Target, nucleoid-associated protein A2290_00525 from Saganbacteria: MVFGNLGNMGNMMKQAMEMQKNLKRIKDELKHARYDSEEGGVSVVVNGDMEIQEIKIPTGIDERRLEDTVKKAVNKALKKAKDDAAGKLKNITGGMSIPGLT

Starting nanobody binder, numbered sequentially along its chain: QVQLVETGGGLVQTGGSLRLSCKASGRTDYISTYGWFRQAPGKERDFVAKIRRIRGITTYADSVKGRFTISRDNASNMVYLLMNNLKPEDTAVYYCAAATGYYDDDNAAENYGYWGQGTQVTVSS

The predicted pose of the binder on its target:
Amino acid sequence: MVFGNLGNMGNMMKQAMEMQKNLKRIKDELKHARYDSEEGGVSVVVNGDMEIQEIKIPTGIDERRLEDTVKKAVNKALKKAKDDAAGKLKNITGGMSIPGLT
Amino acid sequence: QVQLVETGGGLVQTGGSLRLSCKASGRTDYISTYGWFRQAPGKERDFVAKIRRIRGITTYADSVKGRFTISRDNASNMVYLLMNNLKPEDTAVYYCAAATGYYDDDNAAENYGYWGQGTQVTVSS
């Protein structure tokens, strides 16, 4: 039983190296991906590395709700980015979740 | 889940016009970009135009710039492609596409996760 696993360990090592290469490629691609959202006239763009690229706030917006509106727009864009990144990573891991990424 | 259904294809003479429509349904609030692609017989699927859902910024393939106009109506979840001055080389199946995200400098079909079934446009001499 034990000796039959040596060939499987070699195949698993090869698969792990390919997965590492694919994860690096996906991470680099996500840095260039853009996701936008709109809430109450405020629009936000983020990238797949969860960095805010742009916030646009219209003139004449109600200042009493401004902070909440911006927060909602940012979180909406980040959720799009998170969901898309999770989907891409799920495809290359065969459905397995990656700790710390979800 | 997003579903896309194209209509408006048909047969038209060279120099004529057609307007394609695409109805989007489902989780359309997750869509950042709509696109139109086309596939001629024996060829790969080619980019035609795209529009950012929220800001309405458009991009066109060079071969259709000045002749085609992409637009959208977010209230009705409609995407349109107005095709003017049609040529025989415009003959193809046209596909509506949608994506959760976008790339500023990459129009590849692989960036789109949702596709319609396509509508045939035939431009006769």

All structures and outcomes here are computed predictions about the binding interface, not measurements.

## Round 1

Is predicted binding to the target worse or better with the binder edits D29N and I54T?

Prediction: Worse. N29 keeps the backbone hydrogen bond that D29 makes to target K80. T54, like isoleucine, lies against target D36, S37 and E38, and adds a hydrogen bond to D36, but binder R55 loses its own to target S43. A larger nonpolar side chain may cover this strand better, though the edits are not separated. The starting design remains the baseline.

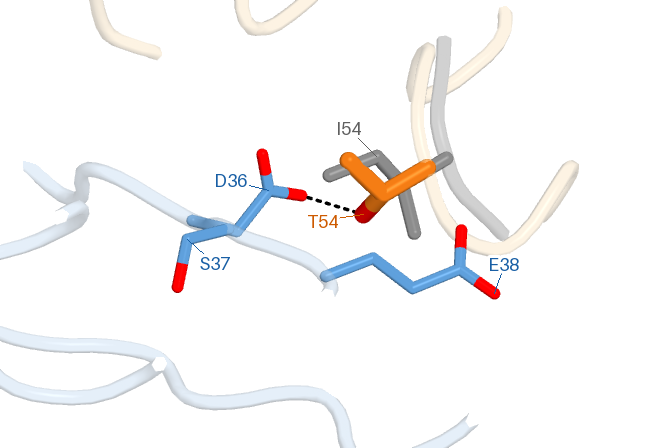
I54T beside target D36, S37 and E38, with the old side chain gray, the new one orange and target residues blue. Throughout, dashed lines are the polar contacts of just the one model drawn; some don't hold up in repeat predictions, and the text doesn't count them.

## Round 2

Should the variant with R53Y, Y102L and D104S be expected to bind worse than the baseline?

Prediction: Yes, far worse. The variant cannot be placed reliably on the target. In the baseline, binder Y102 pairs backbone to backbone with target R34 and rests against R34 and D36. Binder R53 sits near the like-charged target K80, and binder D104 grazes target R34. Losing the aromatic ring is one plausible cause.

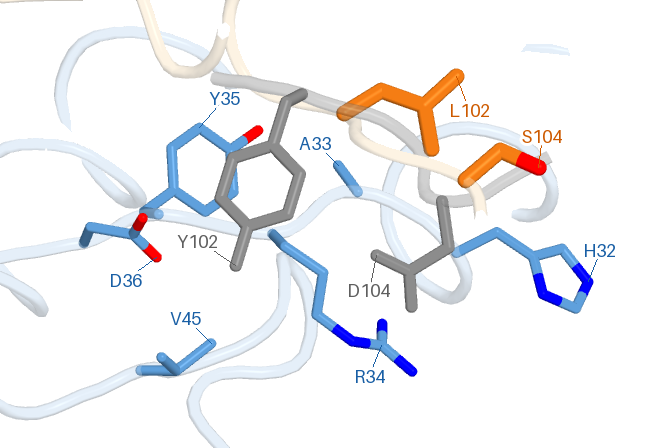
Y102L and D104S with target H32 through D36 and V45.

## Round 3

Would S32N, I54P and D105Y disrupt modelled binding?

Prediction: Yes, severely, and no dependable pose emerges. Before the edits, binder S32 brushes target Y35, D36 and K80, binder I54 covers target D36 to E38, and binder D105 has no stable contact. Proline restricts the backbone and could distort CDR2, but either other edit may share the blame.

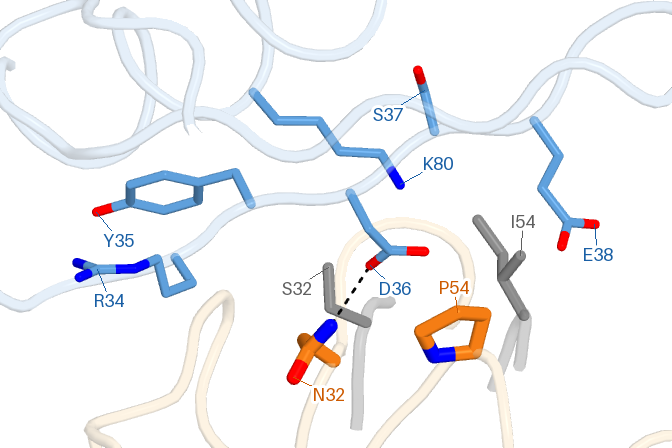
S32N and I54P with target R34 through E38 and K80.

## Round 4

In what direction, if any, would S32G and T100I move predicted binding?

Prediction: Upward. Where T100 only skims target Y35, K80 and D84, I100 settles against Y35 and K80, whose ring and long carbon chain can suit a nonpolar neighbour. G32, like serine, makes only glancing contact, and binder D29 loses its backbone hydrogen bond to target K80. The gain could come from the new packing or from glycine's small size and flexibility. Both edits enter the baseline.

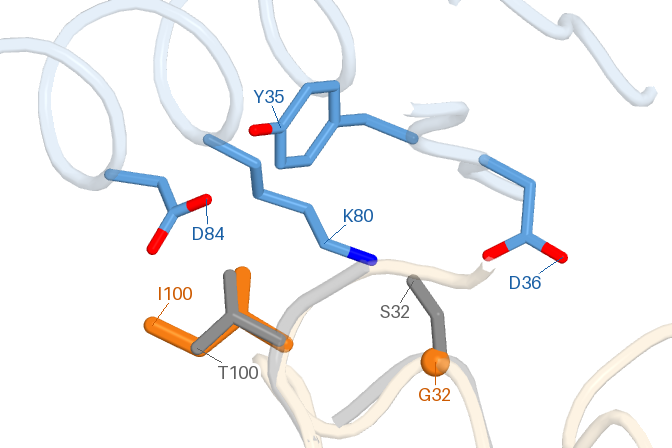
T100I and S32G with target Y35, D36, K80 and D84.

## Round 5

Could you say whether I100Y is expected to favour binding?

Prediction: It is neutral. The tyrosine lies against target D84 instead of Y35 and K80. Trading one patch for another makes little difference, which suggests that isoleucine's particular contacts are replaceable. The baseline keeps I100.

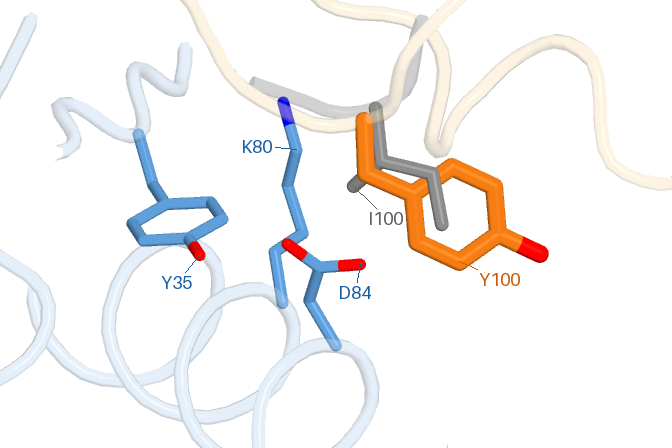
I100Y with target Y35, K80 and D84.

## Round 6

Is modelled binding worse or better with G101P?

Prediction: Better. Glycine scarcely reaches target R34 and Y35, whereas the proline ring nestles against target A33 and Y35. Binder Y103 also gains a hydrogen bond to target E29, although binder I100 stops packing against target K80. Proline probably helps by adding nonpolar surface and stiffening CDR3 beside the target strand. G101P joins the baseline.

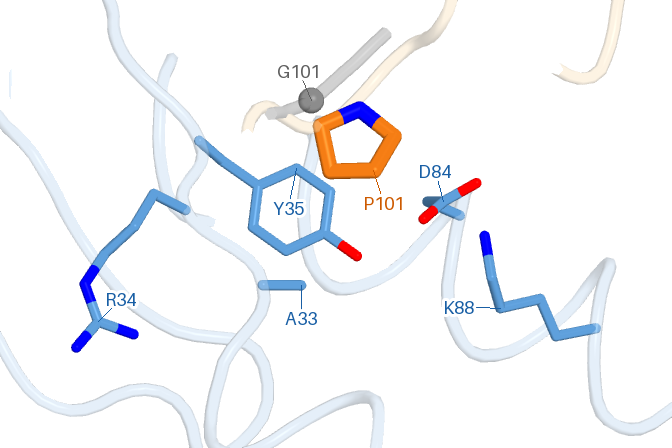
G101P with target A33, R34, Y35, D84 and K88.

## Round 7

Should we expect the N107P and E110D variant to bind worse than the baseline?

Prediction: No, about the same. Neither CDR3 position holds a steady contact with the target before or after, which probably explains the tolerance. The baseline is unchanged.

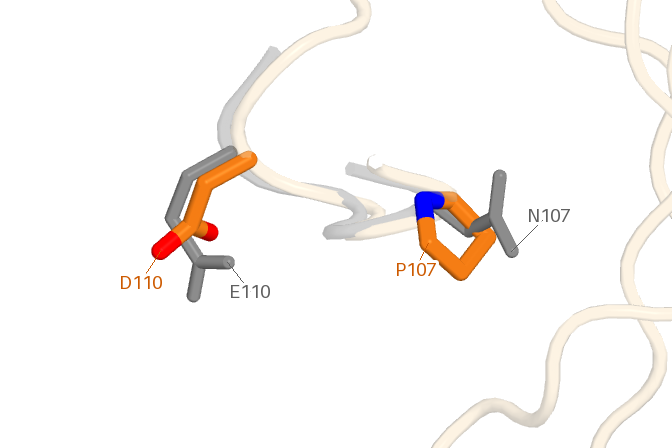
N107P and E110D, with no target residue near enough to draw.

## Round 8

Would G32L and Y103F disrupt predicted binding?

Prediction: Yes, it weakens. F103 still rests on target E29, H32 and A33 but lacks the hydroxyl to hydrogen-bond with E29. L32 presses on target Y35 and K80, where glycine only grazes D36.

Binder D104 gains a salt bridge to target R34, but binder Y30, I54 and I100 lose their packing against target K80, S37 and Y35, respectively. Crowding by leucine, the missing hydroxyl or both could be responsible. Neither edit is kept.

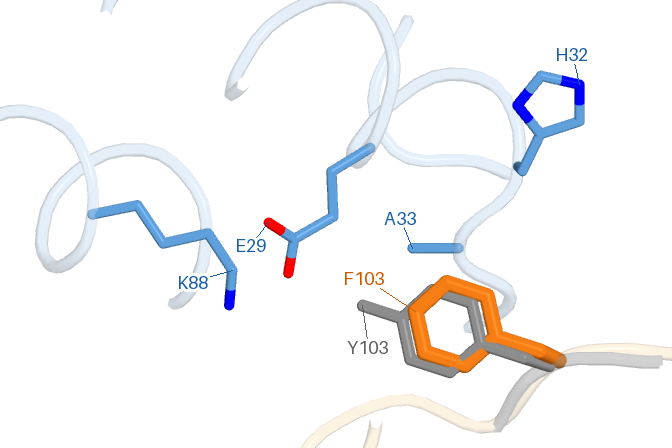
Y103F with target E29, H32, A33 and K88.

## Round 9

Which way, if any, would I31L and Y102R move computed binding?

Prediction: Sharply downward. R102 retains tyrosine's backbone bond to target R34 and its packing on R34 and D36, and adds a salt bridge to D36. L31 loses a faint contact with target K80.

Elsewhere, binder Y30, R52 and D104 gain contacts, while binder Y103 loses its hydrogen bond to target E29 and binder I100 its packing on target D84. These mixed changes do not explain so large a drop, and they show that extra salt bridges need not improve a design.

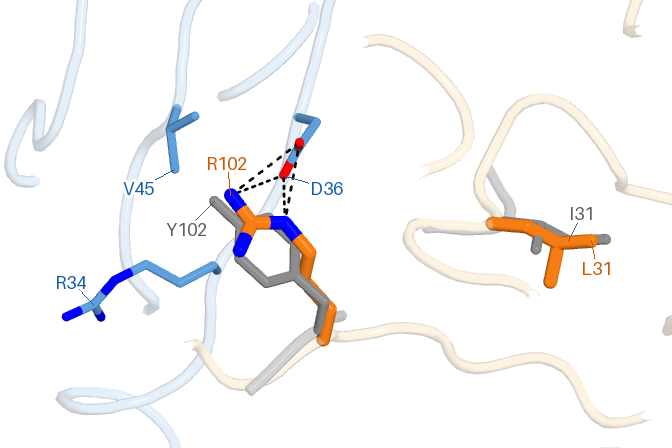
Y102R and I31L with target R34, D36 and V45.

## Round 10

Are Y30D and Y102E predicted to be favourable for binding?

Prediction: No, strongly unfavourable. Binder Y30 lies against target K80 and D83 and hydrogen-bonds to D83, whereas D30 hardly reaches K80. E102 keeps the backbone bond to target R34 but loses the ring's packing on R34 and D36. A new salt bridge from binder D104 to target R34 does not compensate. Both edits swap a broad ring for a negative charge near a target aspartate, so lost surface and repulsion may both contribute.

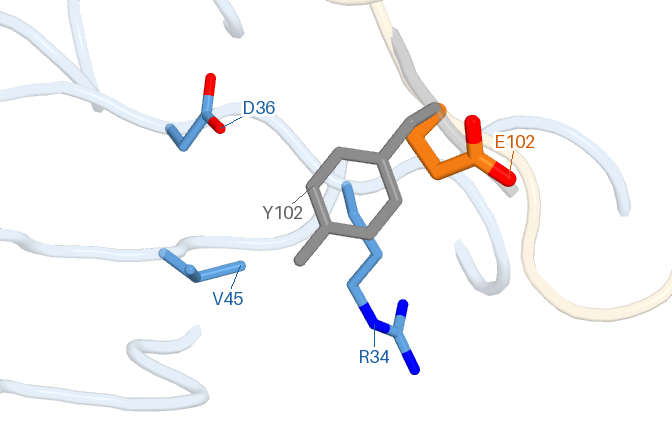
Y102E with target R34, D36 and V45.

## Round 11

Is binding expected to be worse or better with R52P, R55E and Y102F?

Prediction: Worse. P52 loses arginine's salt bridge to target D36. E55 keeps a hydrogen bond to target S43 and switches its salt bridge from target E54 to K56. F102 preserves the backbone bond and extends its packing from target R34 and D36 to include Y35 and V45. Since the ring still fits, the CDR2 edits are likelier causes, though neither is isolated.

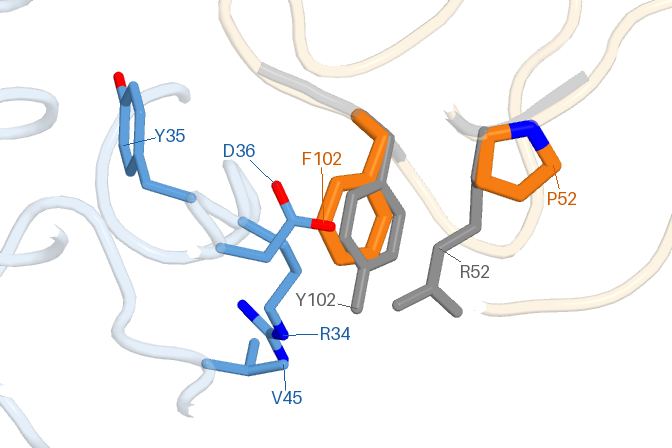
Y102F and R52P with target R34, Y35, D36 and V45.

## Round 12

Should N107P alone be expected to bind worse than the baseline?

Prediction: No, about the same. Neither asparagine nor proline steadily touches the target here, and the loop appears to accept the stiffer backbone. The baseline keeps N107.

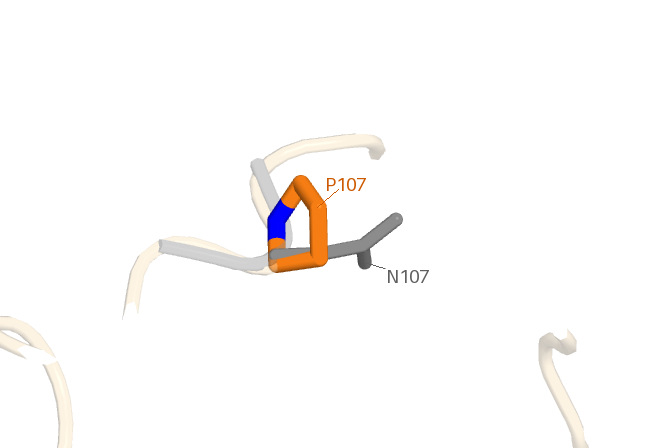
N107P, with no target residue close enough to show.

## Round 13

Would E110D alone disrupt modelled binding?

Prediction: No, it looks undisturbed. The edit shortens the side chain and preserves its charge, and neither version has a lasting target contact. The baseline stays as it is.

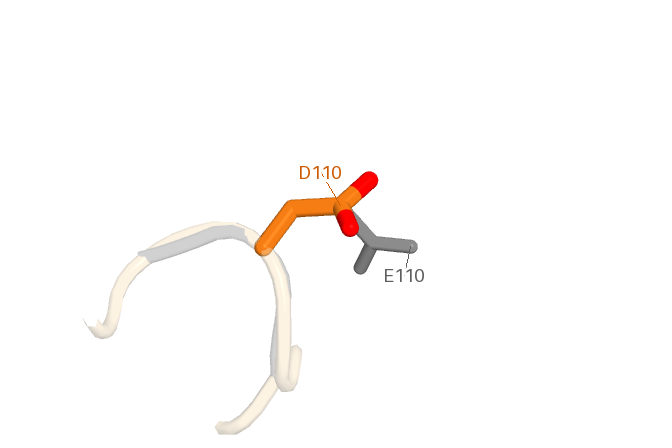
E110D, with no target residue within drawing range.

## Round 14

In what direction, if any, would T33I, I100S and E110D move predicted binding?

Prediction: Upward. S100 gives up isoleucine's packing on target Y35 and D84 and only brushes K80. Binder positions 33 and 110 have no steady contact before or after.

The gains appear elsewhere. Binder D104 forms a salt bridge with target R34, and binder Y30 gains a backbone hydrogen bond to target K80 while losing its packing on D83. Binder R52 moves its salt bridge from target D36 to E54, and binder R53 is no longer close to the like-charged target K80.

The loops seem to resettle. Because E110D alone is neutral, T33I, I100S or the combination probably drives the gain. All three edits enter the baseline.

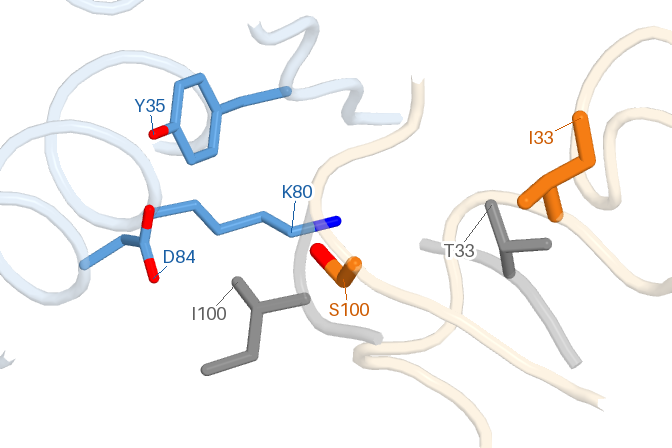
I100S and T33I with target Y35, K80 and D84.

## Round 15

Could you say whether I31T, I54V and D110E are expected to favour binding?

Prediction: No, they are unfavourable. V54 covers target D36, S37 and E38 as isoleucine does, T31 still grazes target D36, and E110 stays out of contact. The backbone hydrogen bond to target K80 passes from binder Y30 to D29, and binder R53 again approaches that lysine. This repulsion or valine's smaller surface might account for the loss.

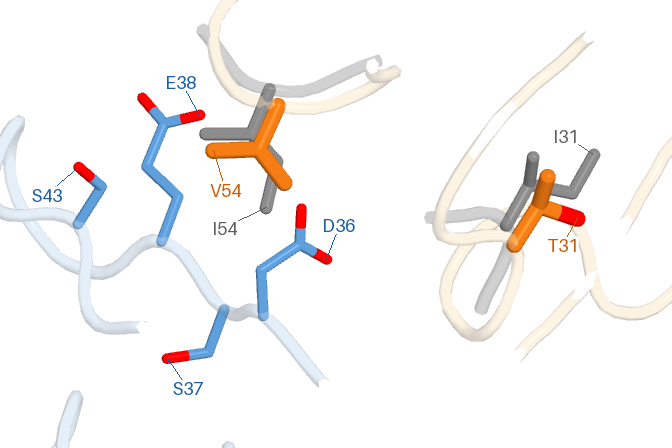
I54V and I31T with target D36, S37, E38 and S43.

## Round 16

Is computed binding worse or better with R55Q and D104W?

Prediction: Worse. Q55 hydrogen-bonds to target S43 but loses arginine's salt bridge to target E54 and its packing on S43 and K56. W104 leans on target R34 in place of aspartate's salt bridge. Removing two charge pairs is a plausible cost, although the rearrangement around target K80 seen in round 15 also recurs.

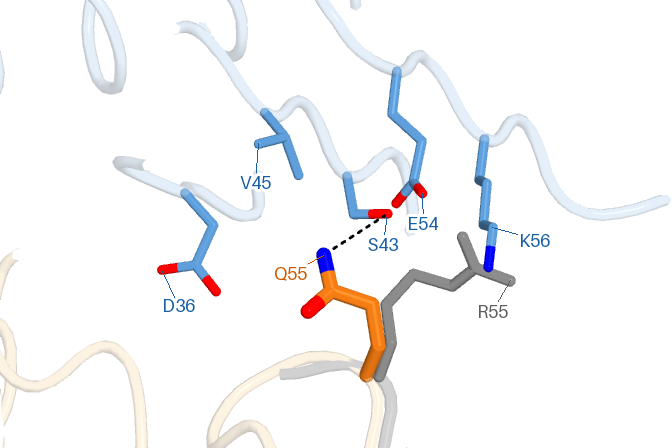
R55Q with target D36, S43, V45, E54 and K56.

## Round 17

Should we expect the variant with D29Y, Y30G and G32D to bind worse than the baseline?

Prediction: Yes, far worse, and its placement on the target is uncertain. In the baseline, binder D29 has no steady contact, while binder Y30 packs against target K80 and hydrogen-bonds to K80 and D83. Glycine removes that side chain entirely, and G32D may put a negative charge beside target D36. Either could matter, but there are no reliable new contacts to check.

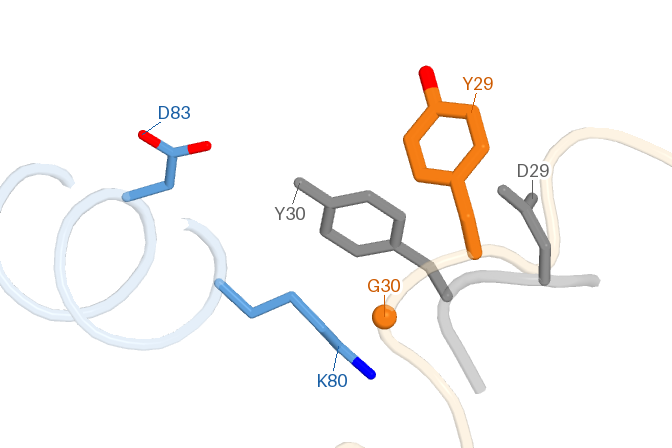
Y30G and D29Y with target K80 and D83, the variant laid onto the baseline's pose.

## Round 18

Would R52S and I54F disrupt predicted binding?

Prediction: Yes, severely. S52 loses the salt bridge to target E54 and only skims target D36, while F54 covers the same three target residues as isoleucine. Binder R55 gains packing on target V45, binder Y102 gains a hydrogen bond to target D36, and the backbone bond to target K80 shifts from binder Y30 to D29. Losing a positive charge beside this acidic patch may be costly, as in round 11, but phenylalanine's bulk could also contribute.

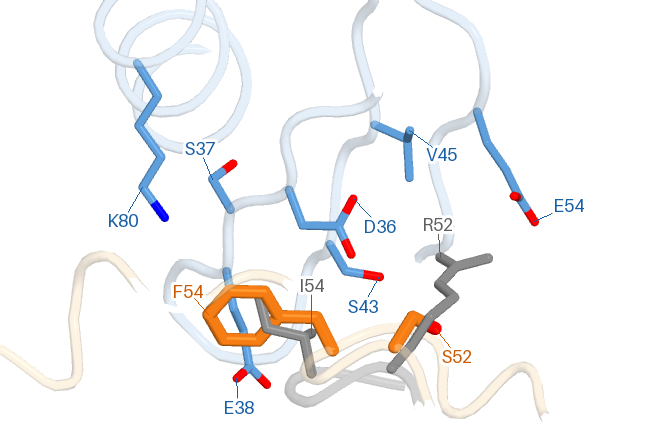
I54F and R52S with target D36, S37, E38, S43, V45, E54 and K80.

## What the predictions favour

The best design is the round 14 baseline, which differs from the start by S32G, T33I, T100S, G101P and E110D. It is predicted to bind far better than the start, and its interface is modelled with confidence.

Final binder: QVQLVETGGGLVQTGGSLRLSCKASGRTDYIGIYGWFRQAPGKERDFVAKIRRIRGITTYADSVKGRFTISRDNASNMVYLLMNNLKPEDTAVYYCAAASPYYDDDNAADNYGYWGQGTQVTVSS

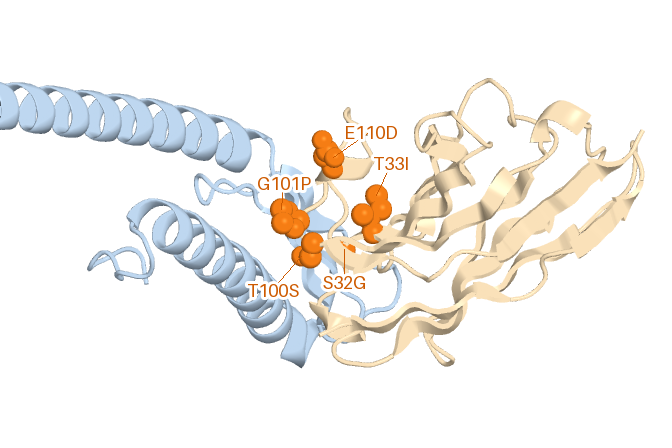
The final complex, with the target pale blue, the binder pale orange and side chains that differ from the start as orange spheres.

Along the target strand from A33 to D36, the predictions favour a closely fitted CDR3. Proline at binder position 101, against target A33 and Y35, is the only edit shown to help by itself. Binder position 102 appears to need an aromatic ring alongside its backbone bond to target R34. Binder Y103 rests on target H32 and A33 and offers a hydroxyl to E29, while binder D104 supplies a negative charge for target R34.

On the target's acidic strands, they favour arginines at binder positions 52 and 55, both paired with target E54, and isoleucine at binder position 54 over target D36 to E38. On the helix bearing target K80 and D83, they favour tyrosine at binder position 30. Glycine suits binder position 32, position 100 accepts several sizes, and positions 107 and 110 tolerate the single edits tried.

The predictions argue against removing the binder's rings at 30 or 102, giving up its salt bridges, enlarging position 32 or putting proline at 52 or 54. Each of these warnings comes from combined edits, so it is an inference about the individual position.